# Design review: a minibinder against Actinomycetota sortase

The target is a sortase from Actinomycetota, possibly a single domain of it.

Target sequence: MRRVLALILLVSVTCTPQEVSAKPSAQQRKSIAIISIPRIKLISQVYVGVTNDIFDIGVGKWPGTPDPGEKGNLVLGGHRTSGSHPFKKINYLRSGDIVTLISQGKTHLYRVTGNQIVKPTALWITNPTLGATLTLFACHPLGQTTSRYVVRAVLTS

Starting binder: QIPNIKSEEERREYERLKRELQARQRELEEKLAENGGMYDLPPELLEEVKEFQIRKRAFVSKFFR

In silico complex, binder last:
């Protein structure tokens, strides 16, 4: 009886780690940048895509948005509570904080300009911009999926 | 954000494309609601949002300078 219960408990525990993603495709697993945010002590890899397997291992770039340093709206998503949870403390970011993206050996600095809480389906946050901007998004409030926390920033160098 | 429009024909094209993009955005937002938001998109929806992103950037490039 105890050995059967222990085996059942072990199987249940091992089934929990299966939430860890399936492998990304070779294209989706290529890191295109490193993101660093000193305010929240974040350093993470950035990958193209917004699938669970990407969000399990890092920050995801919304497809069709520009590369770091380019004009337009670069859009990055990340988990707050699941996987690597790179954006757990995204709500600590304030106007003036620096987000650094290192891509192809070049460093790009973005300065935070504001934040807002939006619906989970607010596709408009991906809308192109004329200048070089950055949008970060994550679930809100912490531990829930009922809203998204959005941070906006502009390229400074 | 003032569009750079030089003729009535160009204004009609701008307004038509703007309406088409707004309609497509509403359709995609409904699909995102069925998916539970902007995370973990299935392959078909991921391709749809990529294509929509390309269309939005082309529209901005054409009319806003």
């Amino acid at each position: 009886m105890r050995r059967v219960l222990a085996l059942i408990l072990l199987v249940s525990v091992t089934c929990t780690p299966q939430e860890v993603s399936a492998k990304p495709s070779a294209q989706q697993r290529k890191s295109i940048a490193i993101i660093s945010i000193p305010r929240i002590k974040l350093i993470s890899q950035v990958y193209v895509g917004v699938t669970n397997d990407i969000f399990d291992i890092g920050v995801g770039k919304w497809p069709g948005t520009p590369d770091p340093g380019e004009k337009g709206n670069l859009v990055l998503g990340g988990h707050r509570t699941s996987g690597s949870h790179p954006f757990k403390k995204i709500n600590y970011l304030r106007s003036g904080d620096i987000v650094t993206l290192i891509s192809q050996g070049k460093t790009h600095l973005y300065r935070v300009t504001g934040n807002q809480i939006v619906k989970p389906t607010a596709l408009w946050i991906t809308n192109p911009t004329l200048g070089a901007t950055l949008t970060l998004f994550a679930c809100h409030p912490l531990g829930q999926t009922t809203s998204r926390y959005v941070v906006r920033a502009v390229l400074t160098s | 954000q003032i569009p750079n429009i030089k003729s009535e024909e160009e204004r009609r094209e701008y307004e038509r494309l703007k309406r088409e993009l707004q309609a497509r955005q509403r359709e995609l937002e409904e699909k995102l609601a069925e998916n539970g938001g902007m995370y973990d998109l299935p392959p078909e929806l991921l391709e749809e949002v990529k294509e929509f992103q390309i269309r939005k950037r082309a529209f901005v490039s054409k009319f806003f300078r």

All structures and binding outcomes here are computational estimates, and none has been measured.

## Design 1: I54L and K56R

With the starting binder as the baseline, I54L and K56R together raise predicted affinity. Both sit in the binder's second helix. Ile54 has no stable contact, whereas Leu54 rests against the target's Gly64. Arg56 does what the lysine did, hydrogen bonding to target Thr126 and Asn127 and lying against Pro128. Nearby, binder Gln53 gives up a hydrogen bond to Thr126.

The added contact makes leucine a plausible source of the gain, but neither swap is tested alone. Both carry forward, and this design becomes the incumbent.

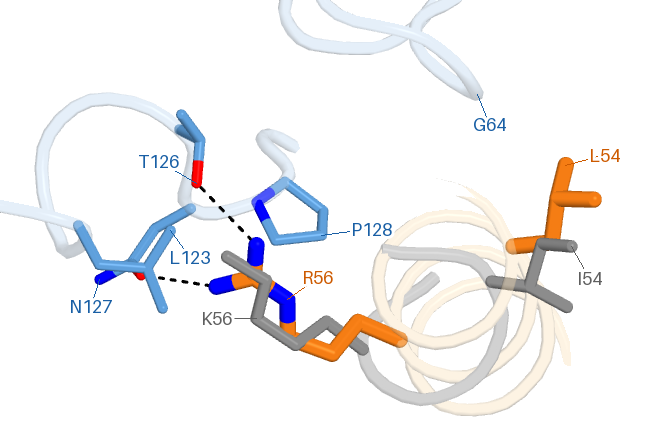
I54L and K56R near target Gly64, Thr126, Asn127 and Pro128, with old side chains in gray, new ones in orange and target residues in blue. In every panel, a dashed line is a polar contact in that particular model; some don't hold up in repeat predictions, and the text doesn't count them.

## Design 2: M38I

With M38I present, the binder's hold is predicted to loosen sharply. Met38, in the loop between the binder's helices, nestles among target Trp62, Thr121, Ala122, Leu123 and Ile125, while its backbone hydrogen bonds to that of Pro120. The variant cannot be placed reliably on the target, so its contacts are unknown. Isoleucine is shorter and branches next to the backbone, which may suit this site less well than flexible methionine. The incumbent stays.

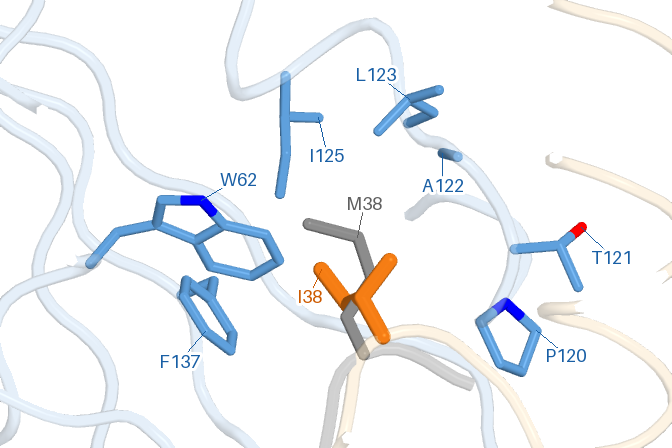
M38I amid target Trp62, Pro120, Thr121, Leu123 and Ile125.

## Design 3: L28M

Once L28M is in the sequence, computed affinity is essentially unchanged. Leu28, in the binder's first helix, only grazes target Leu123, and methionine does the same. So marginal a contact probably does little to distinguish two hydrophobic side chains of similar size. Leu28 is kept.

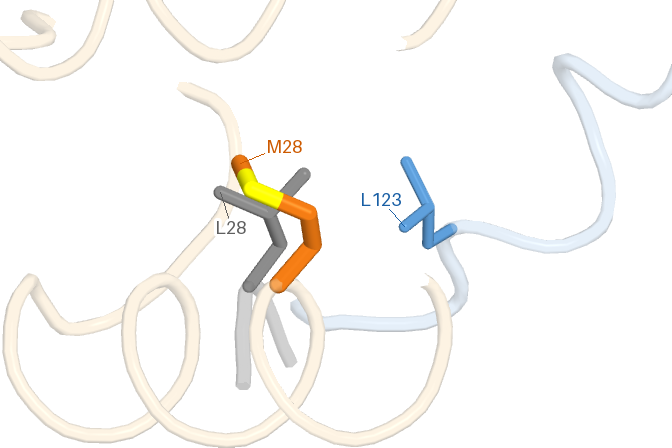
L28M beside target Leu123.

## Design 4: L32N

Against the incumbent, L32N greatly lowers predicted affinity. Binder Leu32 lies a turn further along the first helix and presses against target Leu123. With asparagine there, no dependable bound structure emerges. A likely explanation is that a small polar amide cannot replace the hydrophobic contact between two leucines, and asparagine also tends to weaken helices. The swap is dropped.

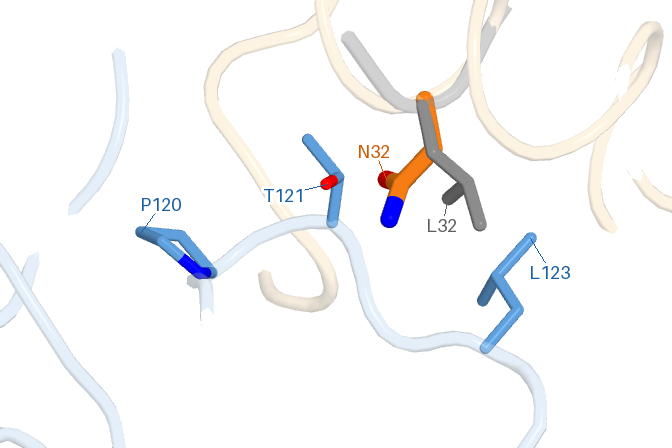
L32N near target Pro120, Thr121 and Leu123.

## Design 5: Y39M

With Y39M present, the modelled hold tightens. In the incumbent, loop residue Tyr39 contacts target Phe55, Phe137, Cys139 and Arg148, and hydrogen bonds to that arginine. Met39 keeps contact with both phenylalanines and Arg148, but loses Cys139 and the hydrogen bond. Elsewhere, binder Leu46 gains contact with target Thr51.

A flexible side chain may settle between the aromatic rings more easily than tyrosine does, though the contacts alone do not establish this. The design becomes the incumbent, carrying Y39M, I54L and K56R.

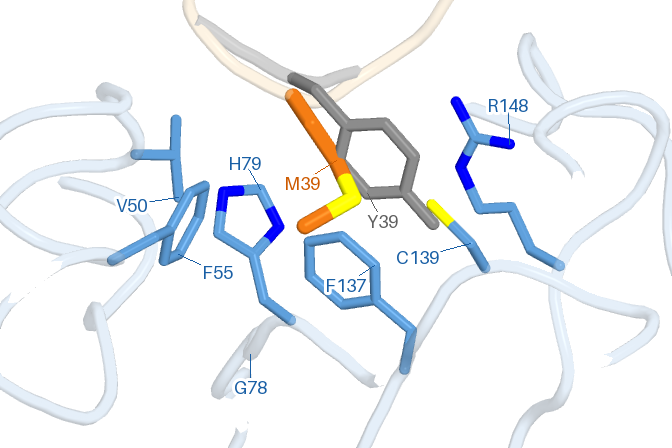
Y39M among target Phe55, His79, Phe137, Cys139 and Arg148.

## Design 6: M38I alongside Met39

Once M38I enters the new incumbent, predicted affinity is much lower. This time the complex can be examined. Ile38 keeps the backbone bond to target Pro120, still meets Trp62, Thr121 and Ile125, and adds Phe137, but it loses Ala122 and Leu123. Other contacts shift too, with binder Leu46 leaving target Thr51 and binder Val49 leaving Pro63.

Isoleucine fares badly next to either Tyr39 or Met39, which suggests that position 38 depends on shape as well as hydrophobicity. Met38 stays.

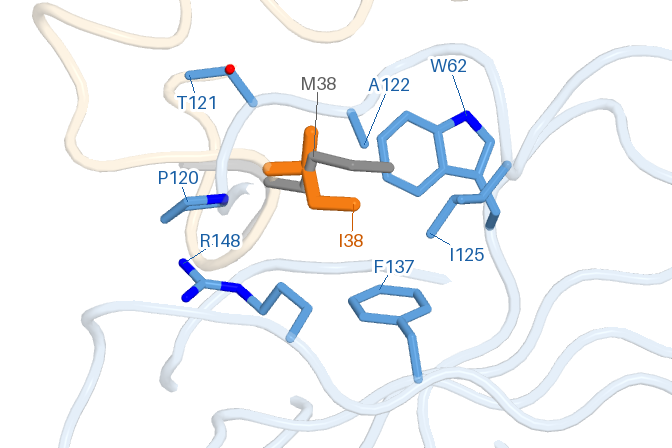
M38I with target Trp62, Pro120, Thr121, Ile125 and Phe137.

## Design 7: D40N and L41A

Relative to the incumbent, D40N with L41A lowers computed affinity steeply. Both original loop residues form backbone hydrogen bonds with target Val50. Asp40 also bonds to the backbone and side chain of target Asn52, while Leu41 leans on Val50 and Trp62. The variant yields no trustworthy complex. Removing a charge and trimming a hydrophobic side chain could each unseat the loop, and their effects cannot be separated. Neither swap is kept.

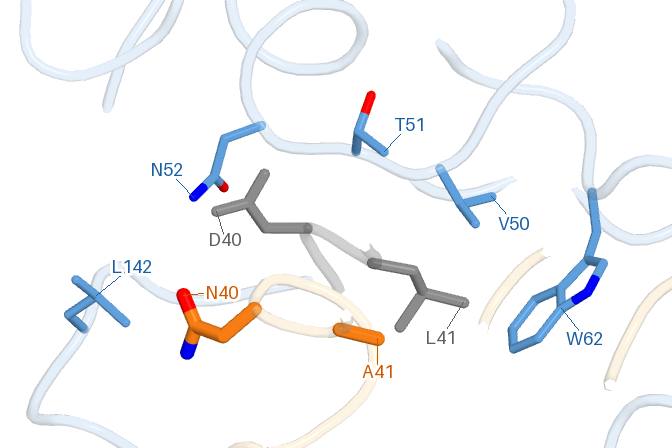
D40N and L41A near target Val50, Thr51, Asn52 and Trp62.

## Design 8: L54K

With L54K in place, the binder's grip is expected to weaken greatly. Lys54 does not maintain leucine's contact with target Gly64. The second helix gains contacts elsewhere, but the binder's loop loses several: Met38 with target Leu123, Met39 with Arg148, and the Leu41 backbone bond with Val50. The exposed backbone at a glycine may be better covered by leucine than by a charged chain that prefers water. The incumbent stands.

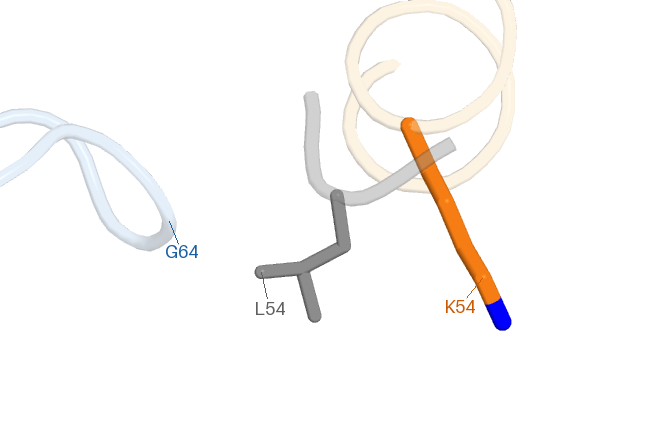
L54K next to target Gly64.

## Design 9: P43A and V49I

Once P43A and V49I are introduced, modelled affinity is far lower. Binder position 43, early in the second helix, makes no lasting contact as either residue. Val49 touches target Trp62 and Pro63, whereas Ile49 keeps Trp62 and trades Pro63 for Leu123. Meanwhile, binder Met38 loses Thr121 and Leu123, and Met39 loses Arg148.

The larger isoleucine may crowd Met38, or removing proline may alter how the loop joins the helix. Both swaps are discarded.

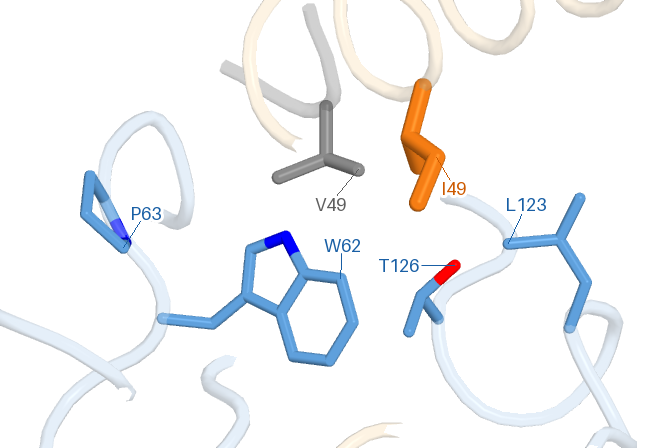
V49I with target Trp62, Pro63, Leu123 and Thr126.

## Design 10: L46Q

Taking the incumbent as the baseline, L46Q keeps predicted affinity about level. Leu46, in the binder's second helix, sits against target Thr51 and Pro63. Glutamine instead contacts target Val50 and hydrogen bonds to its backbone. The new polar interaction seems to compensate for the lost packing, but with no clear advantage, Leu46 remains.

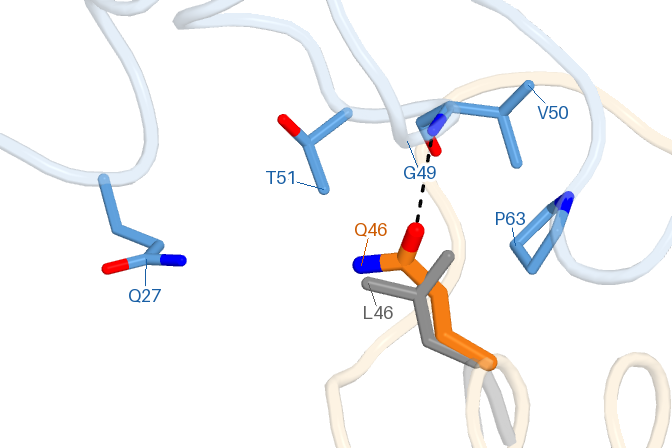
L46Q near target Val50, Thr51 and Pro63.

## Design 11: E29P

With E29P present, the predicted hold loosens substantially. Binder Glu29 lies against target Leu123, while Pro29 merely brushes Thr121. Further away, binder Met39 loses target Arg148 and Leu46 loses Thr51. Proline lacks the amide hydrogen needed for helical hydrogen bonding, so it probably distorts the first helix and shifts the loop beyond it. The incumbent is retained.

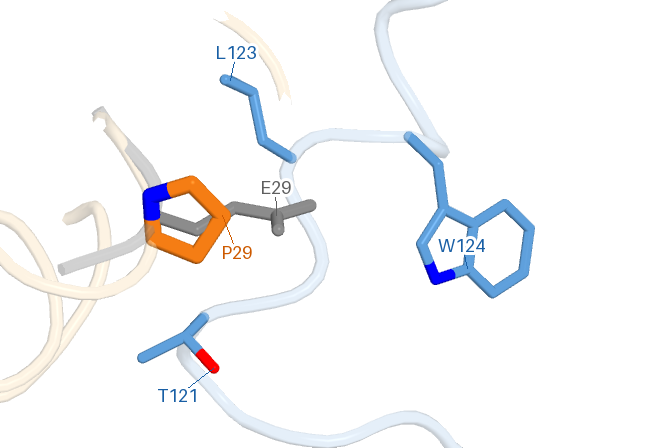
E29P beside target Thr121, Leu123 and Trp124.

## Design 12: G37Q and R56V

Once G37Q and R56V are in the sequence, expected affinity is much lower. Binder Gly37 skims target Pro120, Thr121 and Arg148, and Arg56 bonds to Thr126 and Asn127 while touching Pro128. No reliable binding arrangement is found for the variant. Glutamine may not fit the space or backbone geometry that glycine allows, and valine's side chain cannot form arginine's hydrogen bonds. Either could be responsible, and neither carries forward.

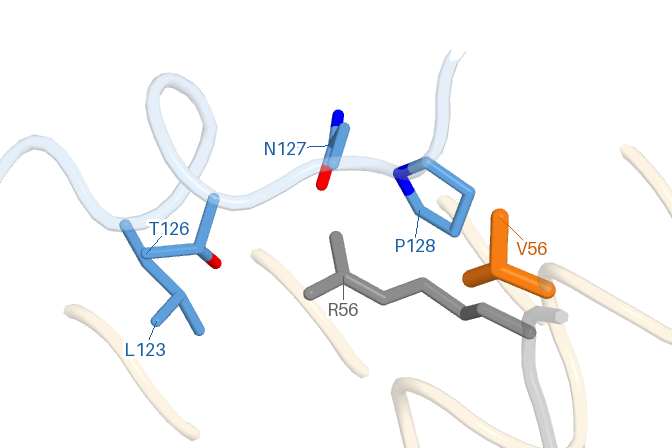
R56V near target Thr126, Asn127 and Pro128.

## Design 13: Q1L and L54E

Compared with the incumbent, Q1L with L54E sharply lowers predicted affinity. The binder's first residue touches target Leu130 as either glutamine or leucine, but Glu54 loses the contact with Gly64. The binder's loop shifts toward target His79, with Met39 leaving Arg148, and binder Arg57 parts from Pro128. The resemblance to L54K points to charge at position 54, although Q1L cannot be ruled out. Both are dropped.

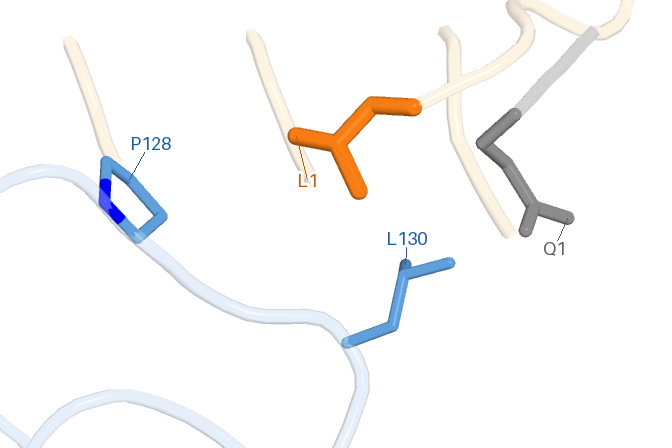
Q1L with target Pro128 and Leu130.

## Design 14: E29L and K50R

With E29L and K50R present, the computed hold stays about the same. Binder Leu29 preserves the contact with target Leu123, and Arg50 preserves the one with Pro63. Both replacements suit a helix and supply a hydrocarbon surface, which may be all these contacts need. Binder Asp40 loses hydrogen bonds to target Asn52 but gains one to His79, so changes may also be cancelling out. The incumbent is unchanged.

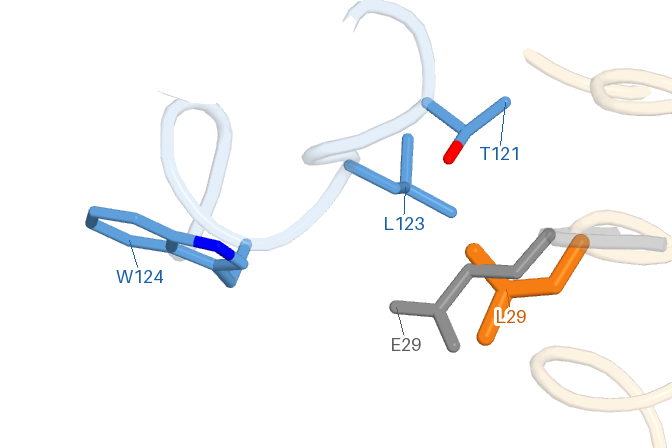
E29L near target Thr121, Leu123 and Trp124.

## Design 15: K50N

Once K50N is made, predicted affinity is far lower. Binder Lys50 lies along target Pro63, whereas asparagine hydrogen bonds to Trp62 and the Pro63 backbone. Some contacts appear elsewhere, but binder Glu29, Met38 and Leu46 lose target Leu123, Thr121 and Thr51, respectively. The new hydrogen bonds apparently do not repay the loss of the long aliphatic stem that lysine and arginine share. Lys50 stays.

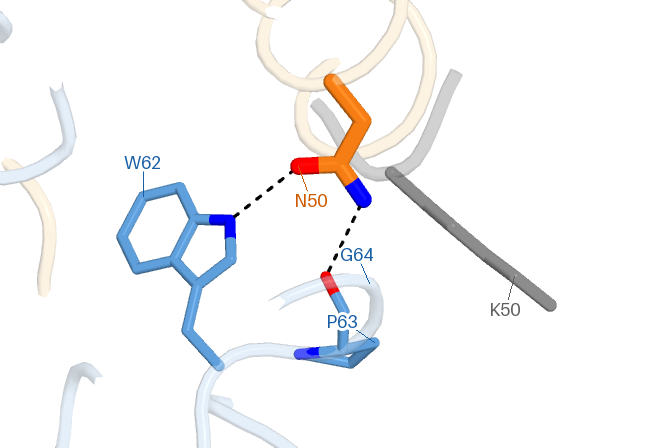
K50N beside target Trp62, Pro63 and Gly64.

## Design 16: A33L and F52R

Against the incumbent, A33L with F52R lowers modelled affinity. In the binder's first helix, Leu33 makes fuller contact with target Thr121 than alanine does. In the second, Arg52 keeps phenylalanine's contact with Leu123 and adds hydrogen bonds to Thr126 and Asn127. However, the loop moves toward target His79, with binder Met39 losing Arg148 and Asp40 losing its bonds to Asn52.

Placing Arg52 a turn from Arg56 might cause repulsion, but the contacts do not settle the cause. Neither swap is adopted.

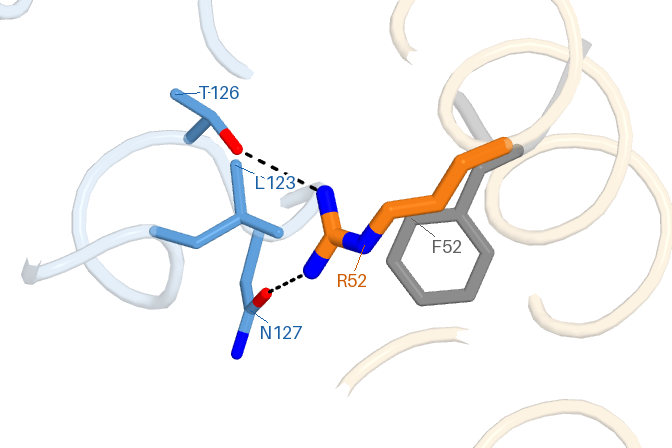
F52R with target Leu123, Thr126 and Asn127.

## The resulting binder: Y39M, I54L and K56R

Design 5 is the best overall. It is predicted to bind far better than the starting binder, and its interface is modelled with confidence.

Final sequence: QIPNIKSEEERREYERLKRELQARQRELEEKLAENGGMMDLPPELLEEVKEFQLRRRAFVSKFFR

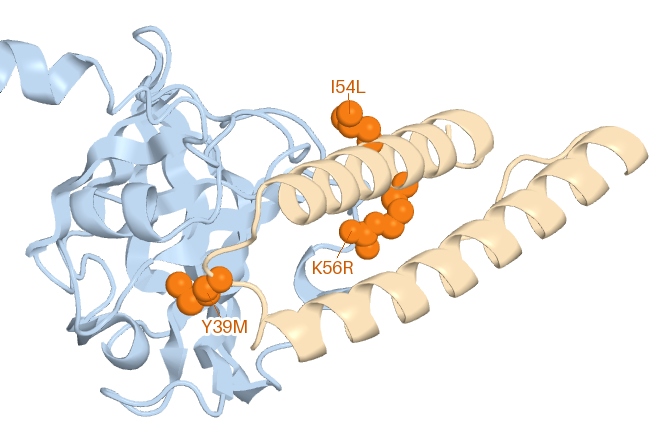
The whole final complex, with the target in pale blue, the binder in pale orange and the side chains changed by Y39M, I54L and K56R as orange spheres.

## What this sortase wants from a binder

The predictions favor a closely fitted loop at binder positions 38 to 41. Position 38 prefers methionine to isoleucine for spanning target Trp62 and Leu123. Position 39 prefers methionine to tyrosine against target Phe55, Phe137 and Arg148, and several poorer designs lose that arginine contact. Binder Asp40 and Leu41 pair with the backbone of target Val50 and are worth keeping, as are Gly37, Pro43 and Val49, although each is changed only as part of a double swap.

On the helices, the predictions favor leucine at binder position 32 against target Leu123, a long side chain such as lysine or arginine at 50 against Pro63, and leucine at 54 over Gly64. Position 56 appears to suit a long hydrogen bond donor that reaches target Thr126 and Asn127. There is more latitude at binder positions 28, 29 and 46, where methionine, leucine and glutamine, respectively, appear tolerated.

The predictions disfavor proline at binder position 29, asparagine at 32 or 50, and charge at 54. They also give little reason to pursue extra hydrogen bonds at the expense of hydrophobic contacts or the fit of the loop.